The starting design was an antibody Fv modelled against a PRC-barrel domain-containing protein from Nitrososphaerota, where it sat across several strands and their neighbouring loops.

Target sequence: MQSSSEPAVLRWDRVIHKGVRTKDGMPLGNIASEEQDSIVVLGTRSRIYKIPKSRVESFDGSQVLVDIPAQEMGSYRV

Starting design: VH: QVQLVQSGAEVKKPGASVKVSCKAFGYTFTSHVIHWVRQAPGQGLEWVGWIIPFIGLPNYAQKFQGRVTMTRDTSISTAYMELSRLRSDDTAVYYCARFLSDPTEGDIWGQGTMVTVSS VL: DIQMTQSPSSVSASVGDRVTIACRASESVGKNLNWYQQRPGKAPQLLIYAASTLESGVPSRFSGSGSGTDFTLTINSLQPEDFATYYCQQESFRSHTFGGGTKLEIK

Folding the sequences together gives this model.
Amino acid sequence: MQSSSEPAVLRWDRVIHKGVRTKDGMPLGNIASEEQDSIVVLGTRSRIYKIPKSRVESFDGSQVLVDIPAQEMGSYRV
Amino acid sequence: QVQLVQSGAEVKKPGASVKVSCKAFGYTFTSHVIHWVRQAPGQGLEWVGWIIPFIGLPNYAQKFQGRVTMTRDTSISTAYMELSRLRSDDTAVYYCARFLSDPTEGDIWGQGTMVTVSS
Amino acid sequence: DIQMTQSPSSVSASVGDRVTIACRASESVGKNLNWYQQRPGKAPQLLIYAASTLESGVPSRFSGSGSGTDFTLTINSLQPEDFATYYCQQESFRSHTFGGGTKLEIK
């Protein structure tokens, strides 16, 4: 079995302002900026998350899916 | 004792600028969005914008685009809002706020800064 | 920016009354709707977030309901301290607009 070599996101500038969902489908917030190795996500209640780009599983043009369950998102808070 | 402390009242003439400061105490300044909200005398609350202090990225209400600048200095845990080309209808109390970010903590609002614009 | 329309603009009521305040968003905000209380000369205080969740320390006579575009704040059995101005606020990524307010006055 070979793993896919396709990147999860072709152009990171296209994710700016798009929504983010956790692994279990919960809305986290919107992407405020992208950096070299991470995205900065603004959630509700003034929450700020810094998520490694390596944890982004997919982008469908509307939303980014991250491979992190909602329960674990606290460890990615800035 | 989590709190936001704002600079003092300002009186300005039309056409001038004002810069209001908001210093954070008792929490990690960079970890929470700072909002700016104003209230003209006898009027309702009006959202001006937010800044993400961690990256210095602001976002402004459409009404204020082109006249407002939000910045911060993380070394002194302070956010700033500058409003330019002032007019009389900018007379208001300006609040900075950290909206609810933890179920055990409510909103934190600054004490407000009265800005009066008069000829 | 999402516009918030709040009604009524004012209401007169007596201690013990039930009061309902409505808030409508110009587009869906899901459940991202908050309610604030503001007493004269004071900063606003959060009552309800996520449309229906009471902030810690808020009396159970306050309740919120709704989703999408239509939201309601209800105060059961008004107390003297409840006479204040109430604001709804949507919190979207792009904006955090407030409704115009509802002033609750003693009859």

Binder residues carry H: or L: for the heavy or light chain, target residues have no prefix, and numbering is sequential along each chain. All structures and binding outcomes here came from computation, and none was measured.

On the heavy chain, H:Val33, H:Trp50, H:Ile52, H:Phe54, H:Ile55 and H:Leu57 covered a hydrophobic patch made of Ala32, Val40, Leu42, Ile48 and Val78. L:Phe93 lay against His17, Asn30, Ala32 and Leu42. The target's Arg45 reached between the chains and formed a salt bridge with L:Glu91. This design was the first template, the running best on which each round's substitutions were made.

## Round 1

Together, H:S31T, H:R98G, H:S101L and L:F93E were predicted to impair binding severely. The variant could not be placed reliably, so its contacts were unknown. Putting a charge where L:Phe93 had covered Ala32 and Leu42 may have been costly, but any of the substitutions could have contributed.

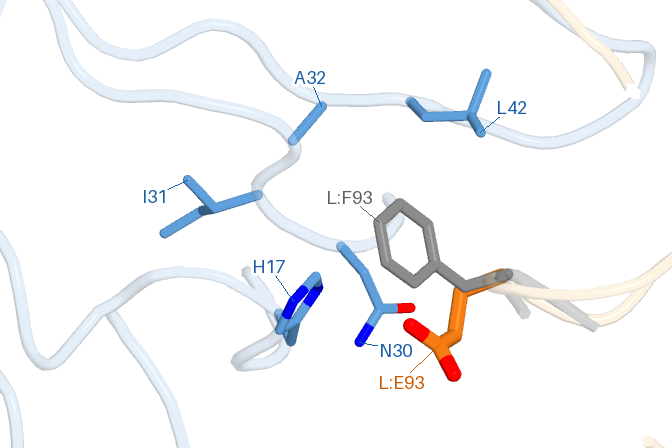
L:F93E, with the old side chain gray, the new one orange, and target residues including His17, Asn30 and Leu42 blue. Only one of the repeated predictions is pictured each time, with dashes for its possible hydrogen bonds; the text goes by what most predictions agree on, which may be fewer bonds.

## Round 2

The pair H:S31V and H:L57M scored far below the template. H:Ser31 had hydrogen-bonded to the Val78 backbone, which a valine side chain cannot do, and H:Leu57 had rested on Ala32. With no trustworthy model of the new complex, neither change could be singled out.

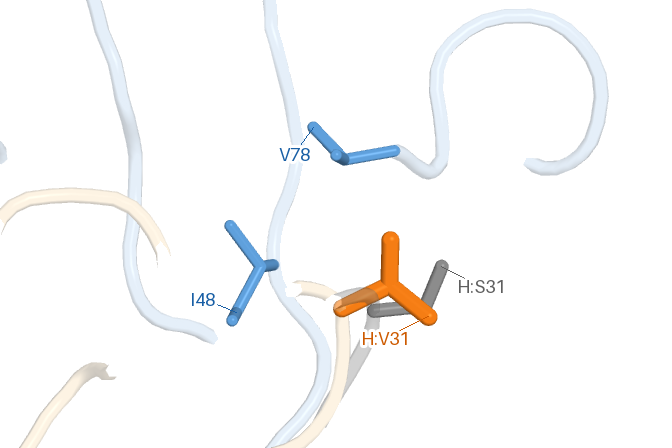
H:S31V beside Ile48 and Val78.

## Round 3

L:Y49K with L:F93W left predicted binding about unchanged. The lysine gave up the tyrosine's packing on Arg45, while tryptophan still covered His17, Asn30 and Leu42, though not Ala32. A larger ring seemed tolerable here, but neither substitution was kept.

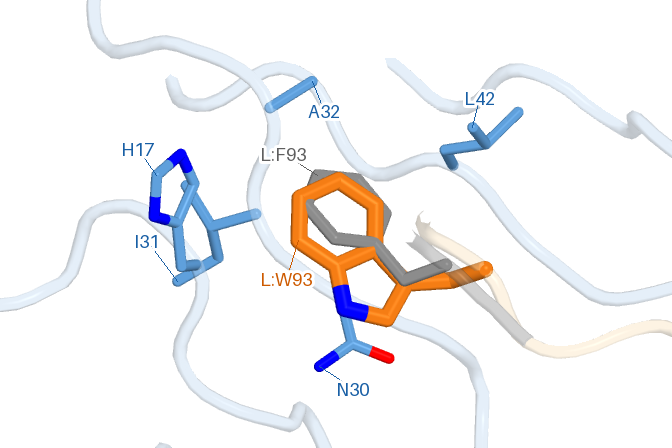
L:F93W among His17, Asn30, Ala32 and Leu42.

## Round 4

Combining H:V33Y with L:Y49K was predicted to impair binding, and the variant's position was uncertain. H:Val33 had fitted against Leu42, Ser46 and Ile48. Since L:Y49K had been tolerated in round 3, albeit with a different partner, crowding by the tyrosine was the likelier cause.

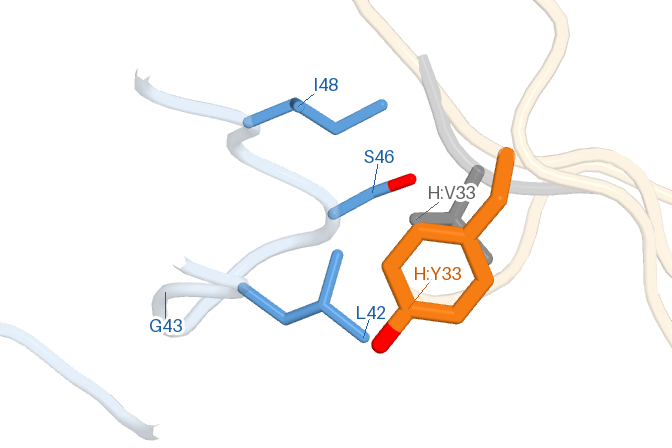
H:V33Y facing Leu42, Ser46 and Ile48.

## Round 5

A variant carrying H:V33A, H:P53Y, L:E91S and L:F93Y scored far below the template. It yielded no dependable pose. Serine could not preserve the L:Glu91 salt bridge to Arg45, alanine offered less packing surface than H:Val33, and tyrosine added bulk where H:Pro53 had grazed Ile48. Their effects could not be separated from that of the new hydroxyl on L:Tyr93.

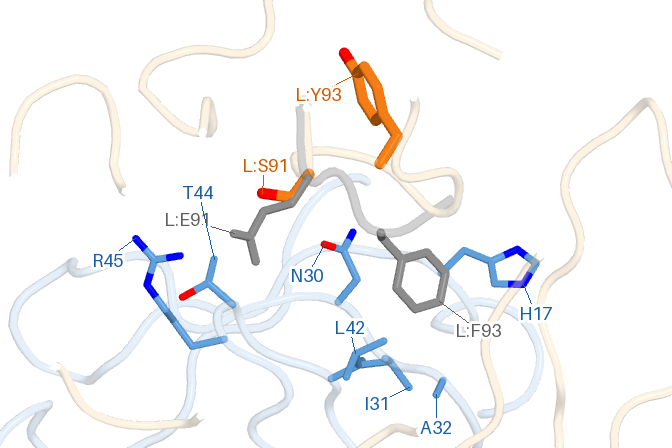
L:F93Y and L:E91S laid onto the template's pose, near His17, Asn30, Leu42 and Arg45.

## Round 6

H:S31N, H:V33I, H:L100Q and H:G106S together scored about level with the template and were not kept. H:Asn31 packed on Val78 in place of the serine's hydrogen bond, H:Ile33 held Ser46 and Ile48 but lost Leu42, and H:Gln100 hydrogen-bonded to Arg45 where leucine had packed. H:Ser106 made no steady contact. Elsewhere, H:Asp102 gained a salt bridge to Arg77 while L:Glu91 lost its bond to the Arg45 backbone, so gains and losses may have cancelled.

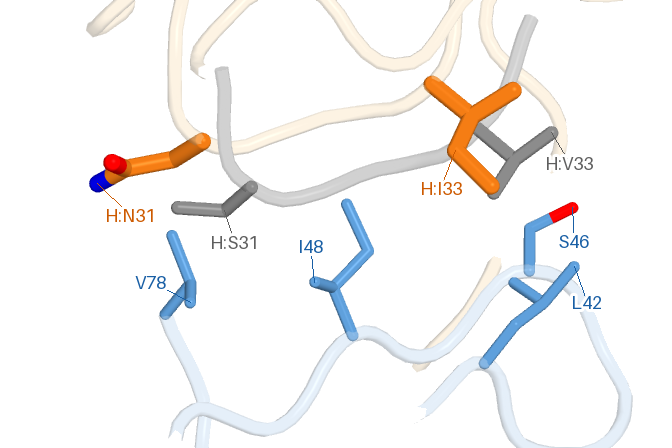
H:V33I and H:S31N with Leu42, Ser46, Ile48 and Val78.

## Round 7

H:V33F plus L:F93L was predicted to impair binding greatly. Both original residues had touched Leu42. Phenylalanine may have overfilled the valine's space while leucine covered less than the ring it replaced, but the model was too uncertain to show either.

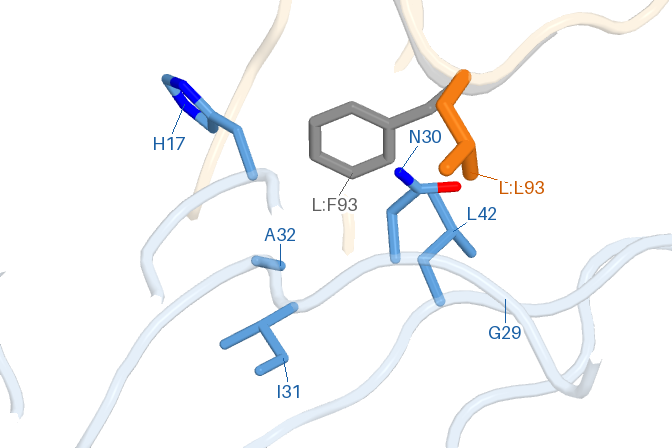
L:F93L laid onto the template's pose, near His17, Asn30, Ala32 and Leu42.

## Round 8

With H:F54Y and H:S101Q, predicted binding was essentially unchanged. H:Tyr54 kept the packing on Lys50 and Val78, adding contact with Val40 and a hydrogen bond to Lys50. H:Gln101 only brushed Arg47, losing the serine's backbone hydrogen bonds to Arg45 and Arg47. One change may have offset the other, and the template stayed.

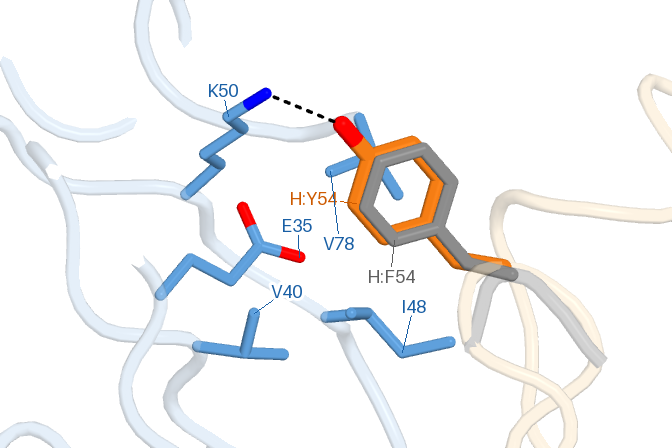
H:F54Y near Val40, Ile48, Lys50 and Val78.

## Round 9

L:R94L and L:H96N were predicted to improve binding, and both entered the template. L:Arg94 had hydrogen-bonded to His17, whereas leucine packed against it. A nonpolar side chain plausibly suited this edge of the hydrophobic patch better. Neither L:His96 nor L:Asn96 made steady contact, though an indirect contribution remained possible.

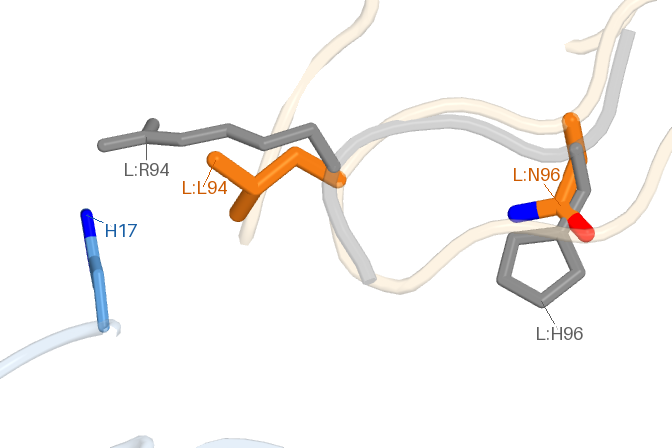
L:R94L and L:H96N, shown with His17.

## Round 10

The set H:V33N, H:W50I, H:F99S and L:F93L scored far below the new template. No reliable arrangement emerged. H:Val33, H:Trp50 and L:Phe93 had all packed on Leu42, while H:Phe99 had lightly touched Arg45 and Ser46. Making them smaller or more polar at once probably eroded the hydrophobic centre of the interface.

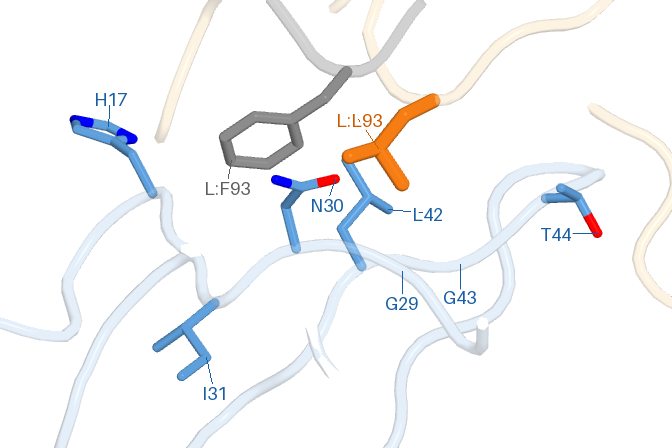
L:F93L near His17, Asn30, Leu42 and Thr44.

## Round 11

H:L100D with L:N32E scored above the template, and both were carried forward. H:Leu100 had packed on Arg45, and the aspartate instead formed a salt bridge with Arg47. L:Glu32 just reached Thr44, where asparagine had made no steady contact. Added negative charge likely suited this arginine-rich surface, even though H:Ser31 lost its hold on Val78.

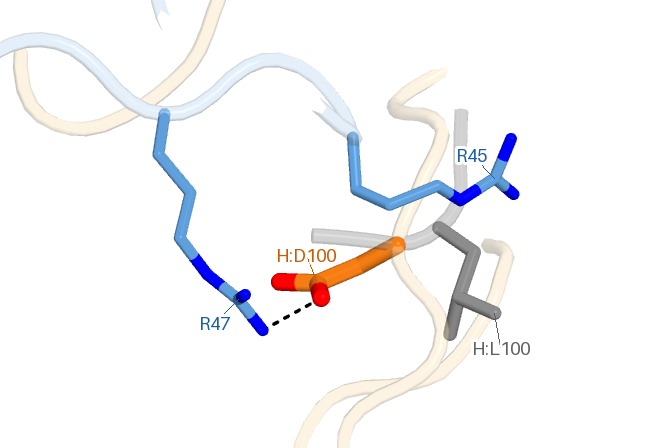
H:L100D beside Arg45 and Arg47.

## Round 12

Together, H:S31N, H:I55L, H:P58T and H:T104S were predicted to improve binding greatly, and the variant became the template. H:Asn31 packed on Val78, which the serine by then only grazed. H:Leu55 kept the isoleucine's contact with Val40, and the other two positions made no steady contact before or after.

Elsewhere, H:Phe54 gained packing on Ile48, L:Glu91 reached Thr44, and the L:Phe93 backbone bonded to Asn30. H:Ile52 left Ile48, and hydrogen bonds from H:His32 to Arg77 and H:Val33 to Ser46 disappeared. These exchanges did not clearly explain so large a gain, and no single substitution could be credited.

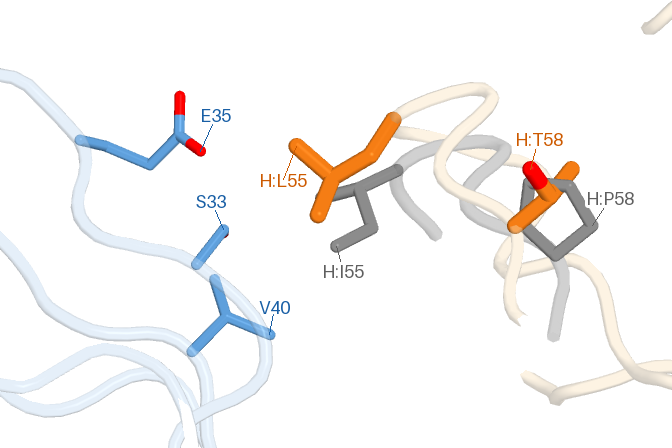
H:I55L and H:P58T near Ser33, Glu35 and Val40.

## Round 13

H:D100I, L:K31S, L:E91D and L:L94S scored far below the template. By now H:Asp100 formed its salt bridge with Arg77, and L:Leu94 covered His17, Asn30, Ile31, Ala32 and Leu42. Isoleucine and serine lost those interactions, and the pose shifted. The shorter L:Asp91 still touched Arg45 but made no salt bridge, and H:Asp107 lost its own bridge to that arginine. Neither L:Lys31 nor its replacement steadily touched the target.

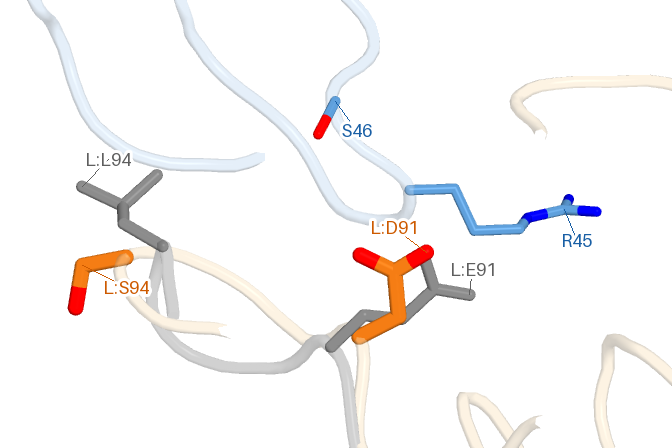
L:E91D and L:L94S with Arg45 and Ser46, the old binder laid onto the new pose.

## Round 14

Pairing H:D100T with L:L94E was predicted to impair binding sharply. Threonine only brushed Arg45 and Arg77, having no charge for a salt bridge, and glutamate kept none of the leucine's packing. L:Phe93 took up contact with His17, Asn30 and Ala32, apparently without making up the loss.

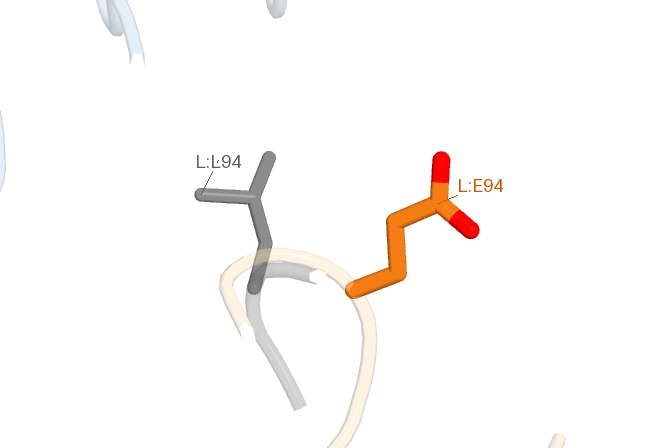
L:L94E, with the old binder laid onto the new pose and no target residue near enough to draw.

## Round 15

H:D100A and L:S92P also scored far below the template. Alanine retained a backbone hydrogen bond to Arg45 but lost the contacts with Arg47 and Arg77, while proline skimmed Asn30 as serine had. The missing carboxylate was the simplest explanation, consistent with rounds 13 and 14, although proline could also have strained its loop.

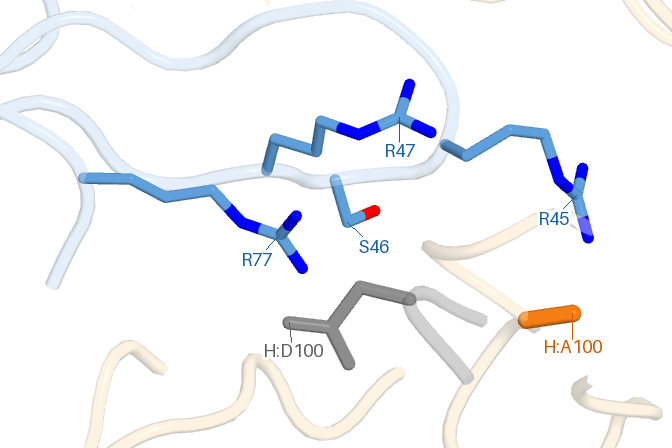
H:D100A with Arg45, Ser46, Arg47 and Arg77.

## Round 16

H:H32F combined with H:W50L was predicted to impair binding heavily. The complex could not be modelled with confidence. H:His32 had only a glancing contact with Ile48, whereas H:Trp50 had packed on Leu42. Losing that broad ring was a plausible cause, though it was never tested alone.

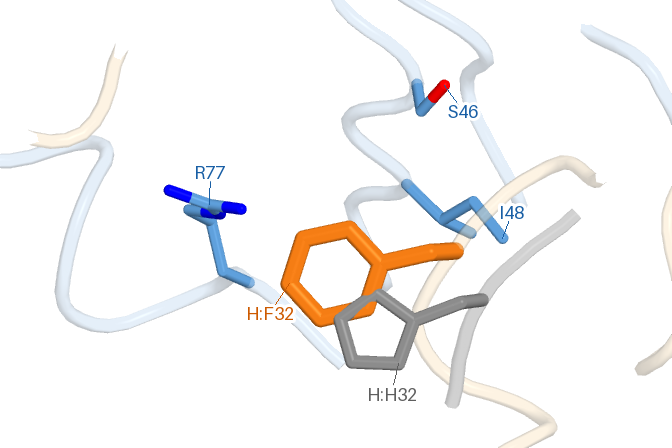
H:H32F near Ser46, Ile48 and Arg77.

## Round 17

The variant with H:L57Q and L:L94D scored far below the template. Glutamine kept the packing on Ala32 and added a hydrogen bond to its backbone, but aspartate reduced the broad footprint of L:Leu94 to a faint touch on His17. As with serine and glutamate, a polar side chain seemed a poor substitute there. H:Ile52 also lost Leu42, as it had in rounds 13 to 15.

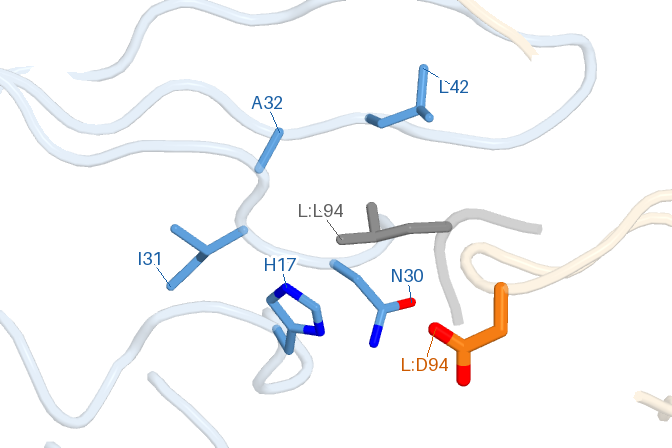
L:L94D with His17, Asn30, Ile31, Ala32 and Leu42.

## Round 18

H:V33W and L:S92H were predicted to impair binding severely, and no credible pose resulted. L:Ser92 had scarcely met Asn30, while H:Val33 nestled against Leu42, Ser46 and Ile48. Tryptophan was probably too large for that site, as tyrosine and phenylalanine had appeared to be, though the histidine may have contributed.

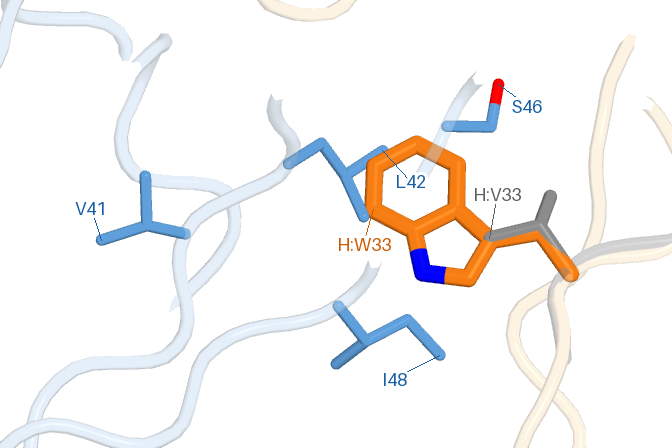
H:V33W laid onto the template's pose, near Leu42, Ser46 and Ile48.

## What the predictions favored

The best design was the round 12 template, which scored far above the start and had a confidently modelled interface. It carried H:S31N, H:I55L, H:P58T, H:L100D, H:T104S, L:N32E, L:R94L and L:H96N.

Final design: VH: QVQLVQSGAEVKKPGASVKVSCKAFGYTFTNHVIHWVRQAPGQGLEWVGWIIPFLGLTNYAQKFQGRVTMTRDTSISTAYMELSRLRSDDTAVYYCARFDSDPSEGDIWGQGTMVTVSS VL: DIQMTQSPSSVSASVGDRVTIACRASESVGKELNWYQQRPGKAPQLLIYAASTLESGVPSRFSGSGSGTDFTLTINSLQPEDFATYYCQQESFLSNTFGGGTKLEIK

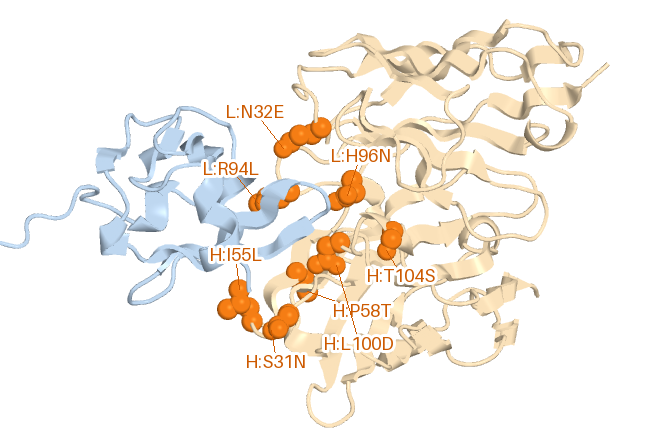
The final complex, with the target pale blue, the binder pale orange, and side chains that differ from the start as orange spheres.

The predictions favored hydrophobic cover over the target's strands. H:Val33, H:Trp50 and H:Ile52 surrounded Leu42, H:Phe54 and H:Leu55 covered Val40, H:Leu57 met Ala32, and L:Leu94 spanned the surface from His17 to Leu42. At the rim, H:Asn31 rested on Val78.

They also favored acidic side chains facing the arginines. L:Glu91 and H:Asp107 paired with Arg45, supported by hydrogen bonds from L:Tyr36 and L:Gln89, while H:Asp100 packed on Arg47 and paired with Arg77.

Because substitutions always came in groups, the cautions are inferences. The predictions favored valine or isoleucine at H:Val33 over aromatic, polar or smaller residues, and phenylalanine or tryptophan at L:Phe93. They argued against shrinking H:Trp50, shortening L:Glu91, neutralizing H:Asp100 or making L:Leu94 polar. Negative charge appeared useful near the arginines, but was best kept off the hydrophobic patch.